Mutating a minibinder against a Roseofilum cupin protein

The target was the ChrR-like cupin domain-containing protein from Roseofilum.

Target sequence: MSPKDQNHVCIDTNQASWQPGEVSGLQMMPLRCFHTEQVFLMKWEALTHYPHYTHSSSSEVLVLDGVWEDEYGKYPKGTWLRSPVGSSHSPFSQEGCLLYAKTGHLPA

Starting binder sequence: MRIIISRSKEDGKIEVIAYIESERNLRKFKRVLLRVIAKYDAKIRARTPRGANYIEVIISAKVLKDEEKRKEVAEDLKRMFLETFGDVVVEIEN

In silico complex, binder last:
Amino acid sequence: MSPKDQNHVCIDTNQASWQPGEVSGLQMMPLRCFHTEQVFLMKWEALTHYPHYTHSSSSEVLVLDGVWEDEYGKYPKGTWLRSPVGSSHSPFSQEGCLLYAKTGHLPA
Amino acid sequence: MRIIISRSKEDGKIEVIAYIESERNLRKFKRVLLRVIAKYDAKIRARTPRGANYIEVIISAKVLKDEEKRKEVAEDLKRMFLETFGDVVVEIEN
């Protein structure tokens, strides 16, 4: 049997620590990392953009606050997005935003 | 550091291409963008295309639909960048 993920996890995200992200203006709060699966919050400062990248695994995002956008549209609070493997974009947030993100939770 | 402003777009937009080498200069660049947003009630979008070493910024505002105003705003942007950065090259092109 593969390593089991049976621990109950309860994190108060209002008090947990933020870590610097890969680009200036981006912060990350890891919530779960198990095999290929990563679950995290992302906080985008105003006027933060991420250079063009291609998703290497399926990605899901829920916009918790603010507006997130890319070349294809604008995504205000309450928007849920799923990006398949191989899709690409250079995302941006003019006013800043808070995202809940899950990656690598499904086979390709 | 180099900035290129393209003022000839006809759909109410100005394009800014910025070659920024440091986090300090990126923060200063963002401060200029905040001033532009406030002054012109503008919306902006920034991206870095695949393989690029620059930031592409698209600035949209109602005032930019007027060609003469677009020219004035492009010159204002150039002035703001020159005032903010000591060793920057800023060009406006069609």

None of these binders was made or assayed, so all structures and effects on binding are predictions.

The first mutant combined Lys30Tyr, Lys43Leu, Ile44Ser and Arg47Ser, and it scored far below the starting binder, which served as the initial baseline. Lys30 in the binder's first helix and Ile44 in its third strand had rested against target Leu47. On that strand, Lys43 had grazed target Gln94 and Arg47 had formed a salt bridge with target Glu71. The mutant could not be placed reliably on the target, perhaps because nonpolar packing and a charge pair were disturbed together.

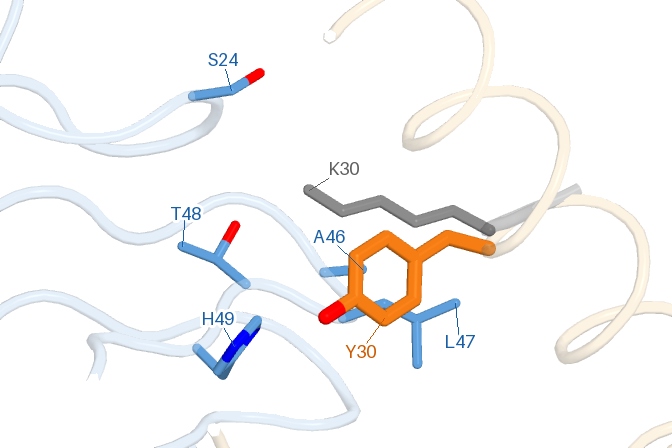
Lys30Tyr overlaid on the baseline pose near target Ser24, Leu47 and His49, with the old side chain gray, the new one orange and target residues blue. These views use one predicted model apiece and draw its polar contacts as dashes; the text follows the consensus of the predictions, so the two can differ.

Ile14Leu, in the binder's second strand, was predicted to be tolerated, with no real gain or loss. Neither isomer made lasting contact with the target, and the baseline kept its isoleucine.

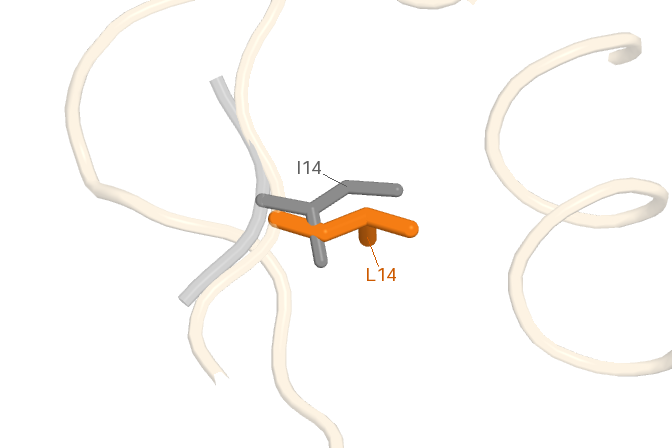
Ile14Leu, with no target residue close enough to draw.

Predicted affinity fell sharply with Glu23Met and Leu34Phe, both in the first helix. Glu23 had hydrogen-bonded to target Ser24, and Leu34 had lain against target Leu47. Methionine lacks the carboxylate for such a bond, and phenylalanine is bulkier than leucine. Either could explain why no dependable binding mode emerged.

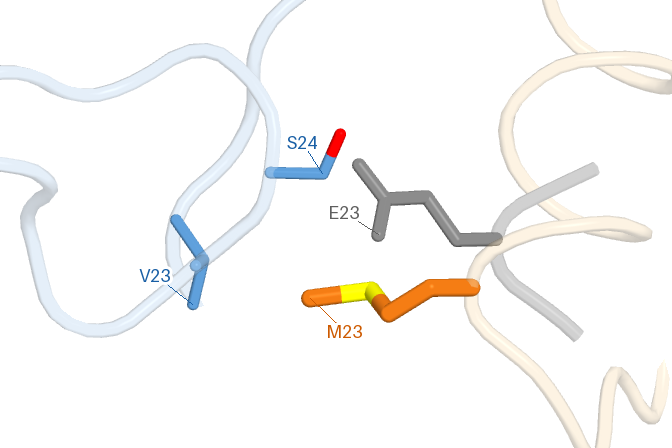
Glu23Met beside target Val23 and Ser24.

The loop mutations Ala42His and Arg50Lys were strongly disfavored by the calculation. Ala42 had only brushed target Gln94, whereas Arg50 had packed against target His52 and hydrogen-bonded to target Thr54. Lysine preserves the charge but not the flat guanidinium group, and histidine needs more room than alanine. The modelled complex was too uncertain to show which mattered.

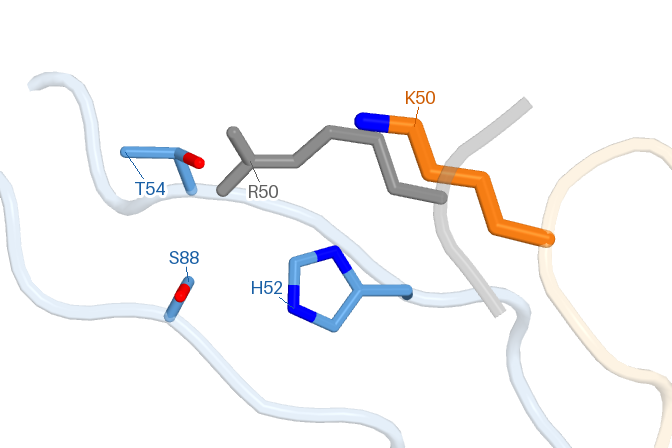
Arg50Lys near target His52, Thr54 and Ser88.

Asp11Asn left predicted affinity essentially unchanged and was not kept. It removed a negative charge from a binder loop, at a position that had no persistent contact with the target before or after.

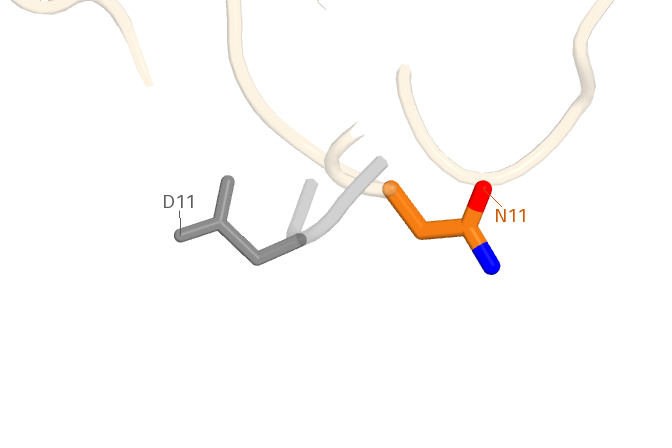
Asp11Asn, with no target residue within drawing range.

A mutant carrying Arg45His, Ala46Val, Thr48Leu and Arg50His scored far below the baseline. It rewrote much of the third strand and the following loop. Binder Arg45 had formed a salt bridge with target Glu69, binder Ala46 had fitted against target His49 and Phe92, and Arg50 had met target His52 and Thr54. Binder Thr48 had hydrogen-bonded to target His49 and packed against target Pro51, while its backbone bonded to target His52 and Ser90. No trustworthy placement was found. Losing the threonine hydroxyl and crowding the alanine site are plausible causes, but neither was examined alone.

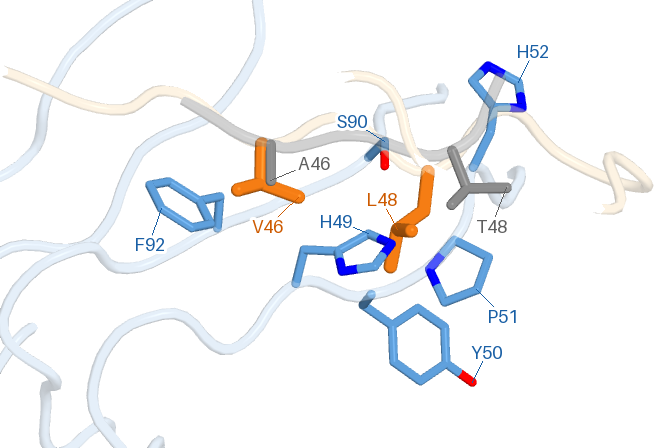
Thr48Leu and Ala46Val overlaid on the baseline pose near target His49, Pro51, His52, Ser90 and Phe92.

Arg45Tyr with Arg50Glu was predicted to be advantageous, and this mutant became the baseline. Arg45 had paired with target Glu69 and bonded to the backbone of target Asp70. Tyrosine instead lay against target Glu69, Asp70, Glu71 and Phe92, hydrogen-bonding to the backbone of target Glu71 and Ser90. In the loop, Glu50 still leaned on target His52 but lacked the bond to target Thr54. The broader fit of the tyrosine probably contributed, although the mutations were not separated. Even beside acidic residues, a ring with a hydroxyl can offer more than a complementary charge.

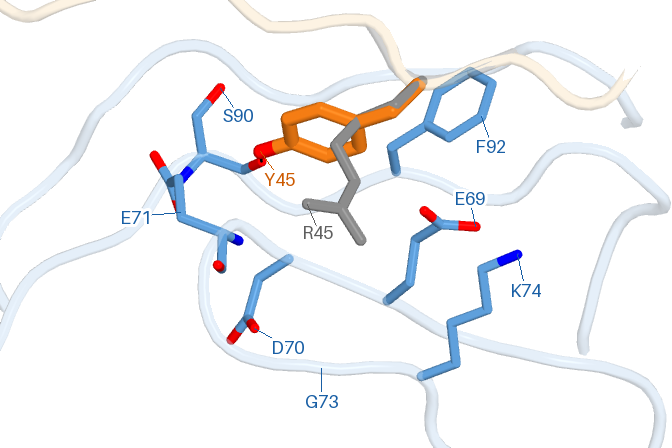
Arg45Tyr among target Glu69, Asp70, Glu71, Ser90 and Phe92.

With Leu34Arg, in the first helix, predicted affinity rose, and the mutation was carried forward. Both side chains packed against target Leu47, so the contacts did not explain the gain. Possibly the hydrocarbon stem of arginine preserved the packing while its charged tip suited the solvent or the target's net negative charge.

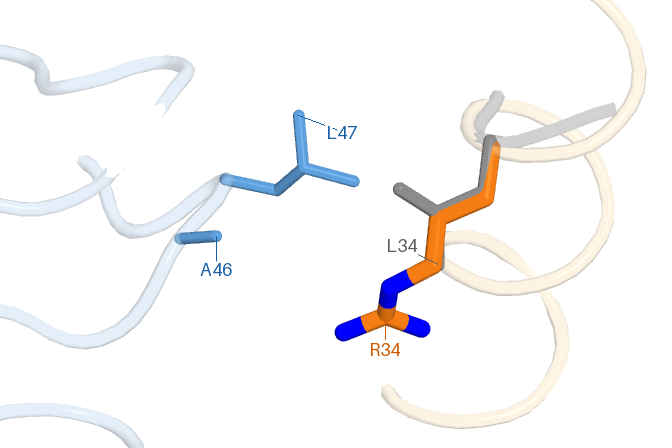
Leu34Arg beside the target's Ala46 and Leu47.

The calculation strongly disfavored Leu26Phe together with Pro49Leu. In the first helix, Leu26 had skimmed target Ser24, whereas phenylalanine settled against target His49. Binder loop position 49 stayed in marginal contact with target His52. Elsewhere, binder Ala46 lost its packing against target His49, and binder Arg47 lost both its packing and its salt bridge with target Glu71. The new contact may therefore have come at the expense of more useful ones.

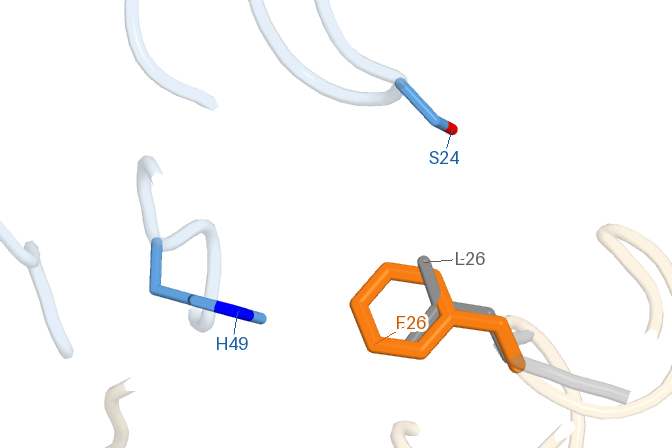
Leu26Phe near target Ser24 and His49.

Leu33Phe was predicted to be severely damaging. This leucine in the first helix had made only glancing contact with target Leu47, yet its replacement left the binder without a well-defined position. So slight a contact hardly accounts for the result, and the larger ring may instead have disturbed the packing of the helix.

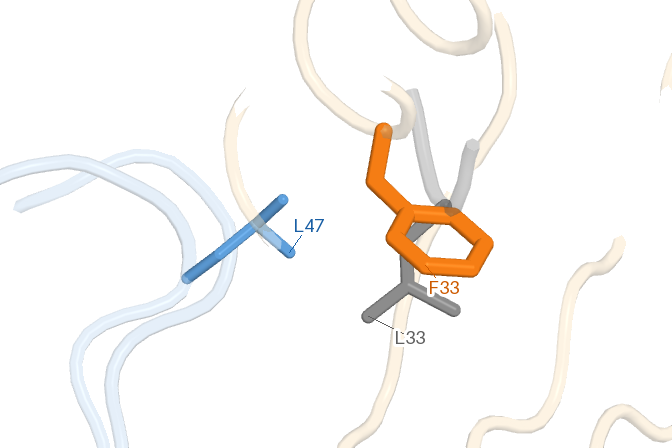
Leu33Phe next to target Leu47.

The Asp41Gly mutant scored about level with the baseline, which was retained. Neither residue engaged the target steadily from this binder loop, and the site apparently tolerated both the lost charge and the flexibility of glycine.

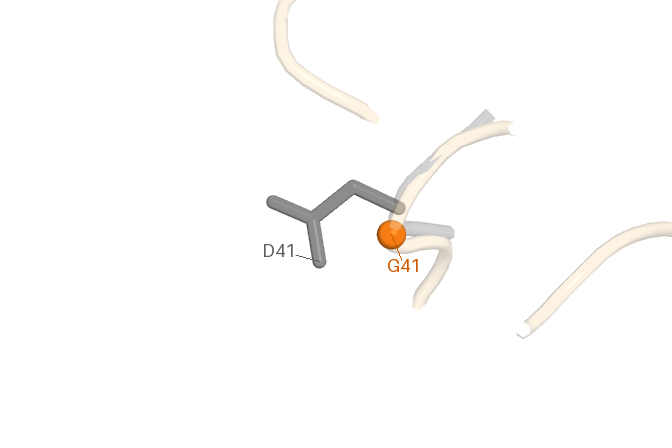
Asp41Gly, with no target residue near enough to appear.

Combining Arg34Ala and Ile55Pro made predicted affinity fall steeply. Arg34 had contacted target Leu47, and Ile55, in the fourth strand, had rested on target His49. The mutant gave no convincing complex. Alanine has little reach, and proline lacks the backbone amide hydrogen used in strand pairing, so both the interface and the fold may have suffered.

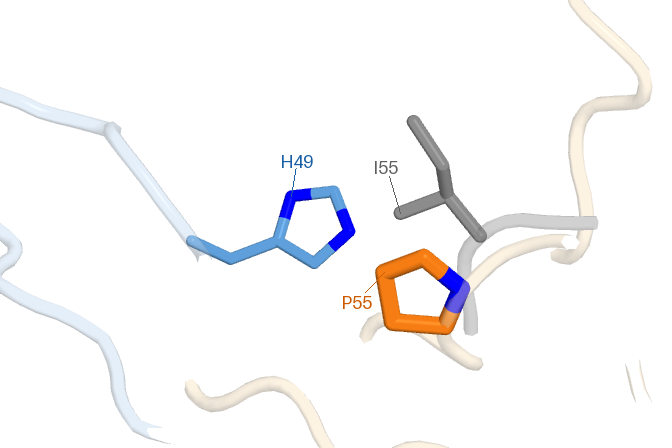
Ile55Pro overlaid on the baseline pose beside target His49.

Leu26Glu with Arg47Asp scored far below the baseline. Leu26 had been only lightly involved with target Ser24, but Arg47 had supplied the salt bridge to target Glu71. An aspartate there would be expected to repel its former partner. That remained an inference, since the mutant's placement was unreliable and Leu26Glu may also have contributed.

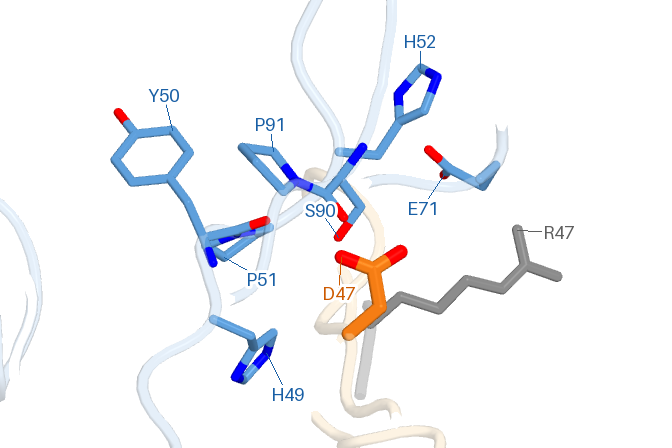
Arg47Asp overlaid on the baseline pose near target His49, Glu71 and Ser90.

On its own, Lys30Gly was heavily disfavored by the calculation. The lysine had packed against target Leu47, and without it no clear binding arrangement was found. Glycine offers no side chain for packing and also tends to destabilize helices, so either effect could have been responsible.

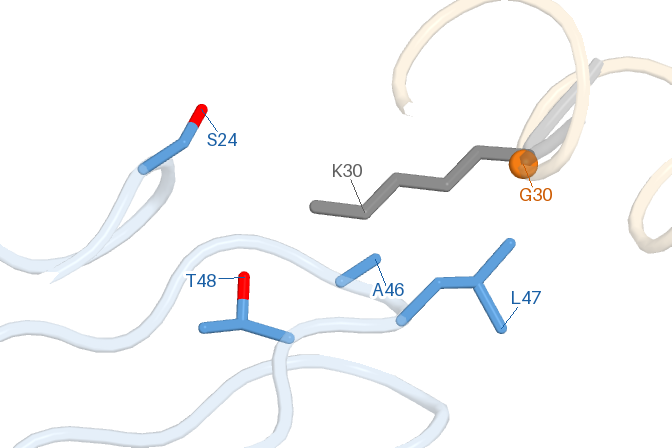
Lys30Gly overlaid on the baseline pose near the target's Ser24, Ala46, Leu47 and Thr48.

Together, Leu26Pro, Ile37Val, Tyr45Ser and Glu50Ile were predicted to be highly damaging. They put a proline into the first helix near target Ser24, shortened a side chain that had met target Gln94, removed the ring lying across target Glu69 to Glu71 and Phe92, and replaced a partner of target His52. With so many changes and no credible model of the complex, the loss could not be assigned to any one.

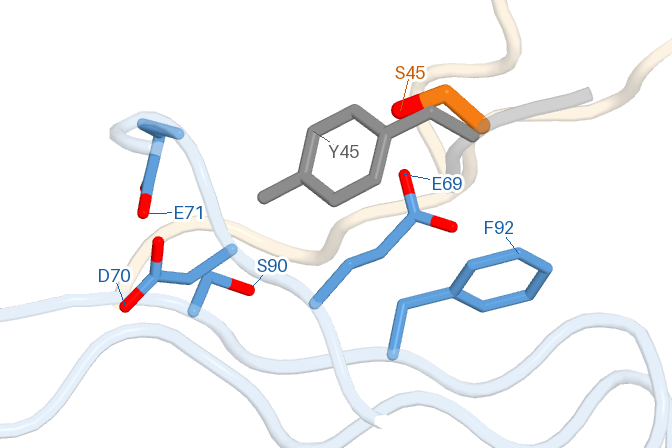
Tyr45Ser overlaid on the baseline pose among target Glu69, Asp70, Glu71, Ser90 and Phe92.

Predicted affinity fell with Tyr45Lys. Lysine merely grazed target Glu69 and Phe92, giving up the tyrosine's broad packing and its hydrogen bonds to the target backbone. Binder Ile44 also stopped packing against target Gln94. This single mutation suggested that the acidic patch rewarded the shape and hydrogen bonding of tyrosine more than a positive charge.

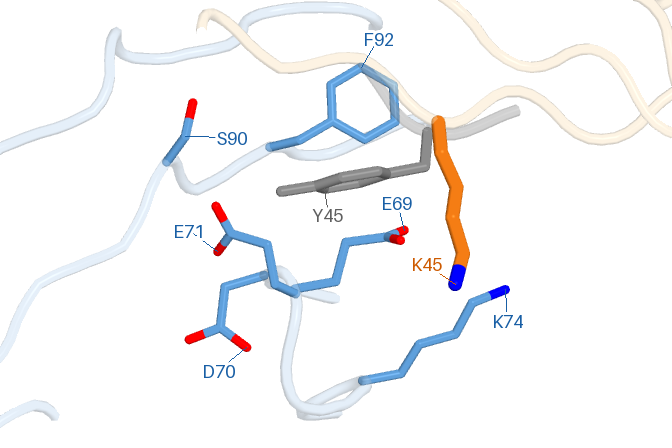
Tyr45Lys near target Glu69, Asp70, Glu71, Ser90 and Phe92.

The Arg47Phe mutant scored below the baseline. The packing and salt bridge with target Glu71 gave way to faint contacts with target His49 and Ser90. Binder Ile44 and Ala46 also lost their packing against target Gln94 and His49, respectively. Unlike binder position 45 on the same strand, this site appeared to prefer a long, positive side chain to a ring.

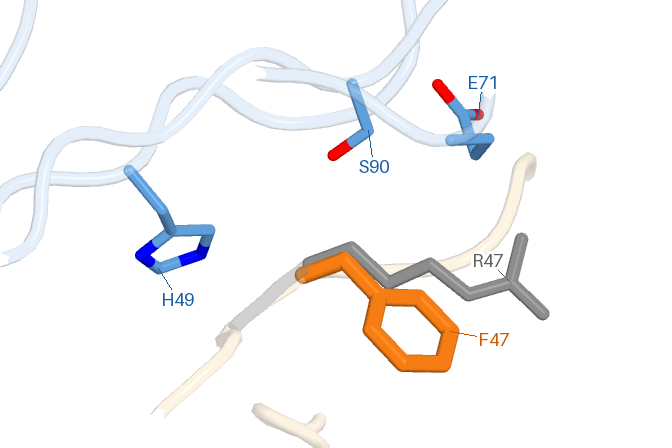
Arg47Phe near target His49, Glu71 and Ser90.

The calculation favored the combination of Ile14Leu, Glu15Arg, Ile44Met and Leu82Glu, and all four entered the baseline. Only position 44 was in steady contact with the target. Isoleucine there had packed against target Leu47, Phe92 and Gln94, whereas methionine kept just the backbone hydrogen bond to Gln94, so these contacts did not explain the gain. Ile14Leu had earlier been neutral alone. Glu15Arg in the second strand and Leu82Glu in the second helix might have acted through the binder's own structure, but no single mutation could be credited.

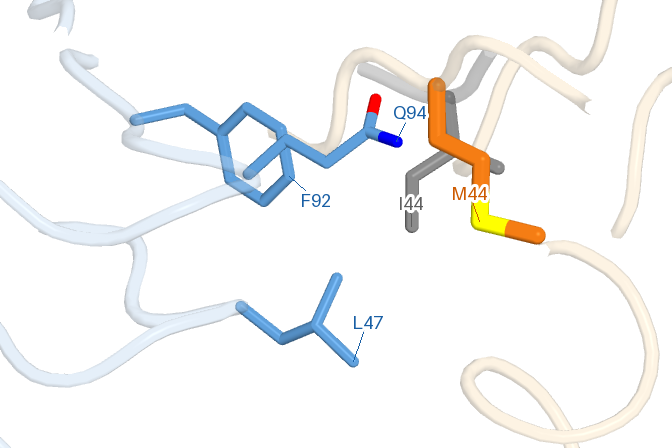
Ile44Met beside target Leu47, Phe92 and Gln94.

With Met44Ile, Tyr45Arg, Ala46Gly and Leu77Ile, predicted affinity fell a long way. Ile44 kept the backbone bond to target Gln94, and position 77 in the second helix still had no stable target contact. Arg45, however, only brushed target Glu69 and Phe92, without recovering its original salt bridge. Gly46 retained mere traces of contact where alanine had packed against target Phe92, and binder Ala42 lost a backbone hydrogen bond to target Gln94. Thinner packing along the third strand was the likeliest cause.

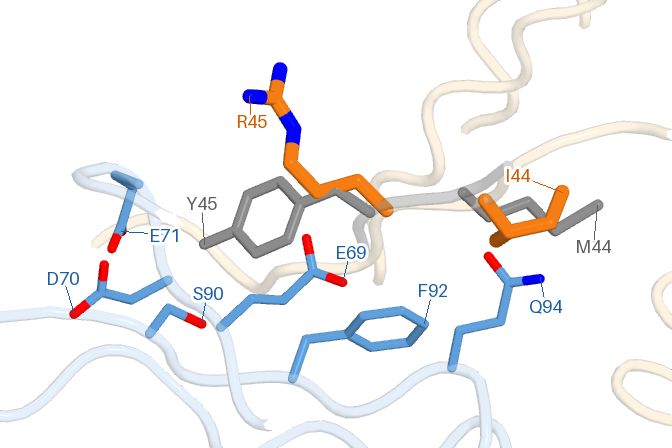
Tyr45Arg and Met44Ile near target Glu69, Glu71, Phe92 and Gln94.

The best design overall carried Ile14Leu, Glu15Arg, Leu34Arg, Ile44Met, Arg45Tyr, Arg50Glu and Leu82Glu. It scored far above the starting binder, and its interface was predicted with confidence.

Final binder sequence: MRIIISRSKEDGKLRVIAYIESERNLRKFKRVLRRVIAKYDAKMYARTPEGANYIEVIISAKVLKDEEKRKEVAEDLKRMFEETFGDVVVEIEN

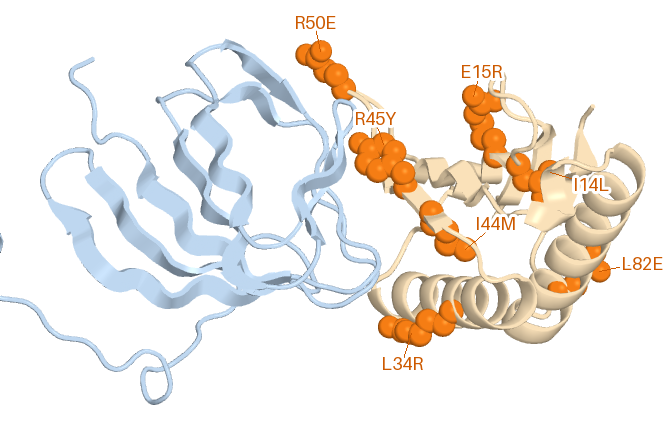
The final complex, with the target pale blue, the binder pale orange and side chains that differ from the start as orange spheres.

Against this target, the predictions favored an interface built on the binder's third strand and adjoining loops. They preferred tyrosine at position 45, covering target Glu69 to Glu71 and Phe92, and arginine at 47, paired with target Glu71. The best design also kept a small alanine at 46 against target Phe92 and a hydrogen-bonding threonine at 48 against target His49, though neither was varied alone. Binder positions 42 and 44 held target Gln94 through their backbones, while Glu50 and Ile55 packed against target His52 and His49, respectively.

In the first helix, the predictions favored long side chains, Lys30 and Arg34, around target Leu47, accompanied by nonpolar Ile37 and a hydrogen bond from Glu23 to target Ser24. The clearest things to avoid were glycine at binder position 30, phenylalanine at 33 or 47, and lysine at 45, each disfavored alone. Prolines in the first helix or fourth strand and an acid at 47 also fared badly, but appeared only alongside other mutations.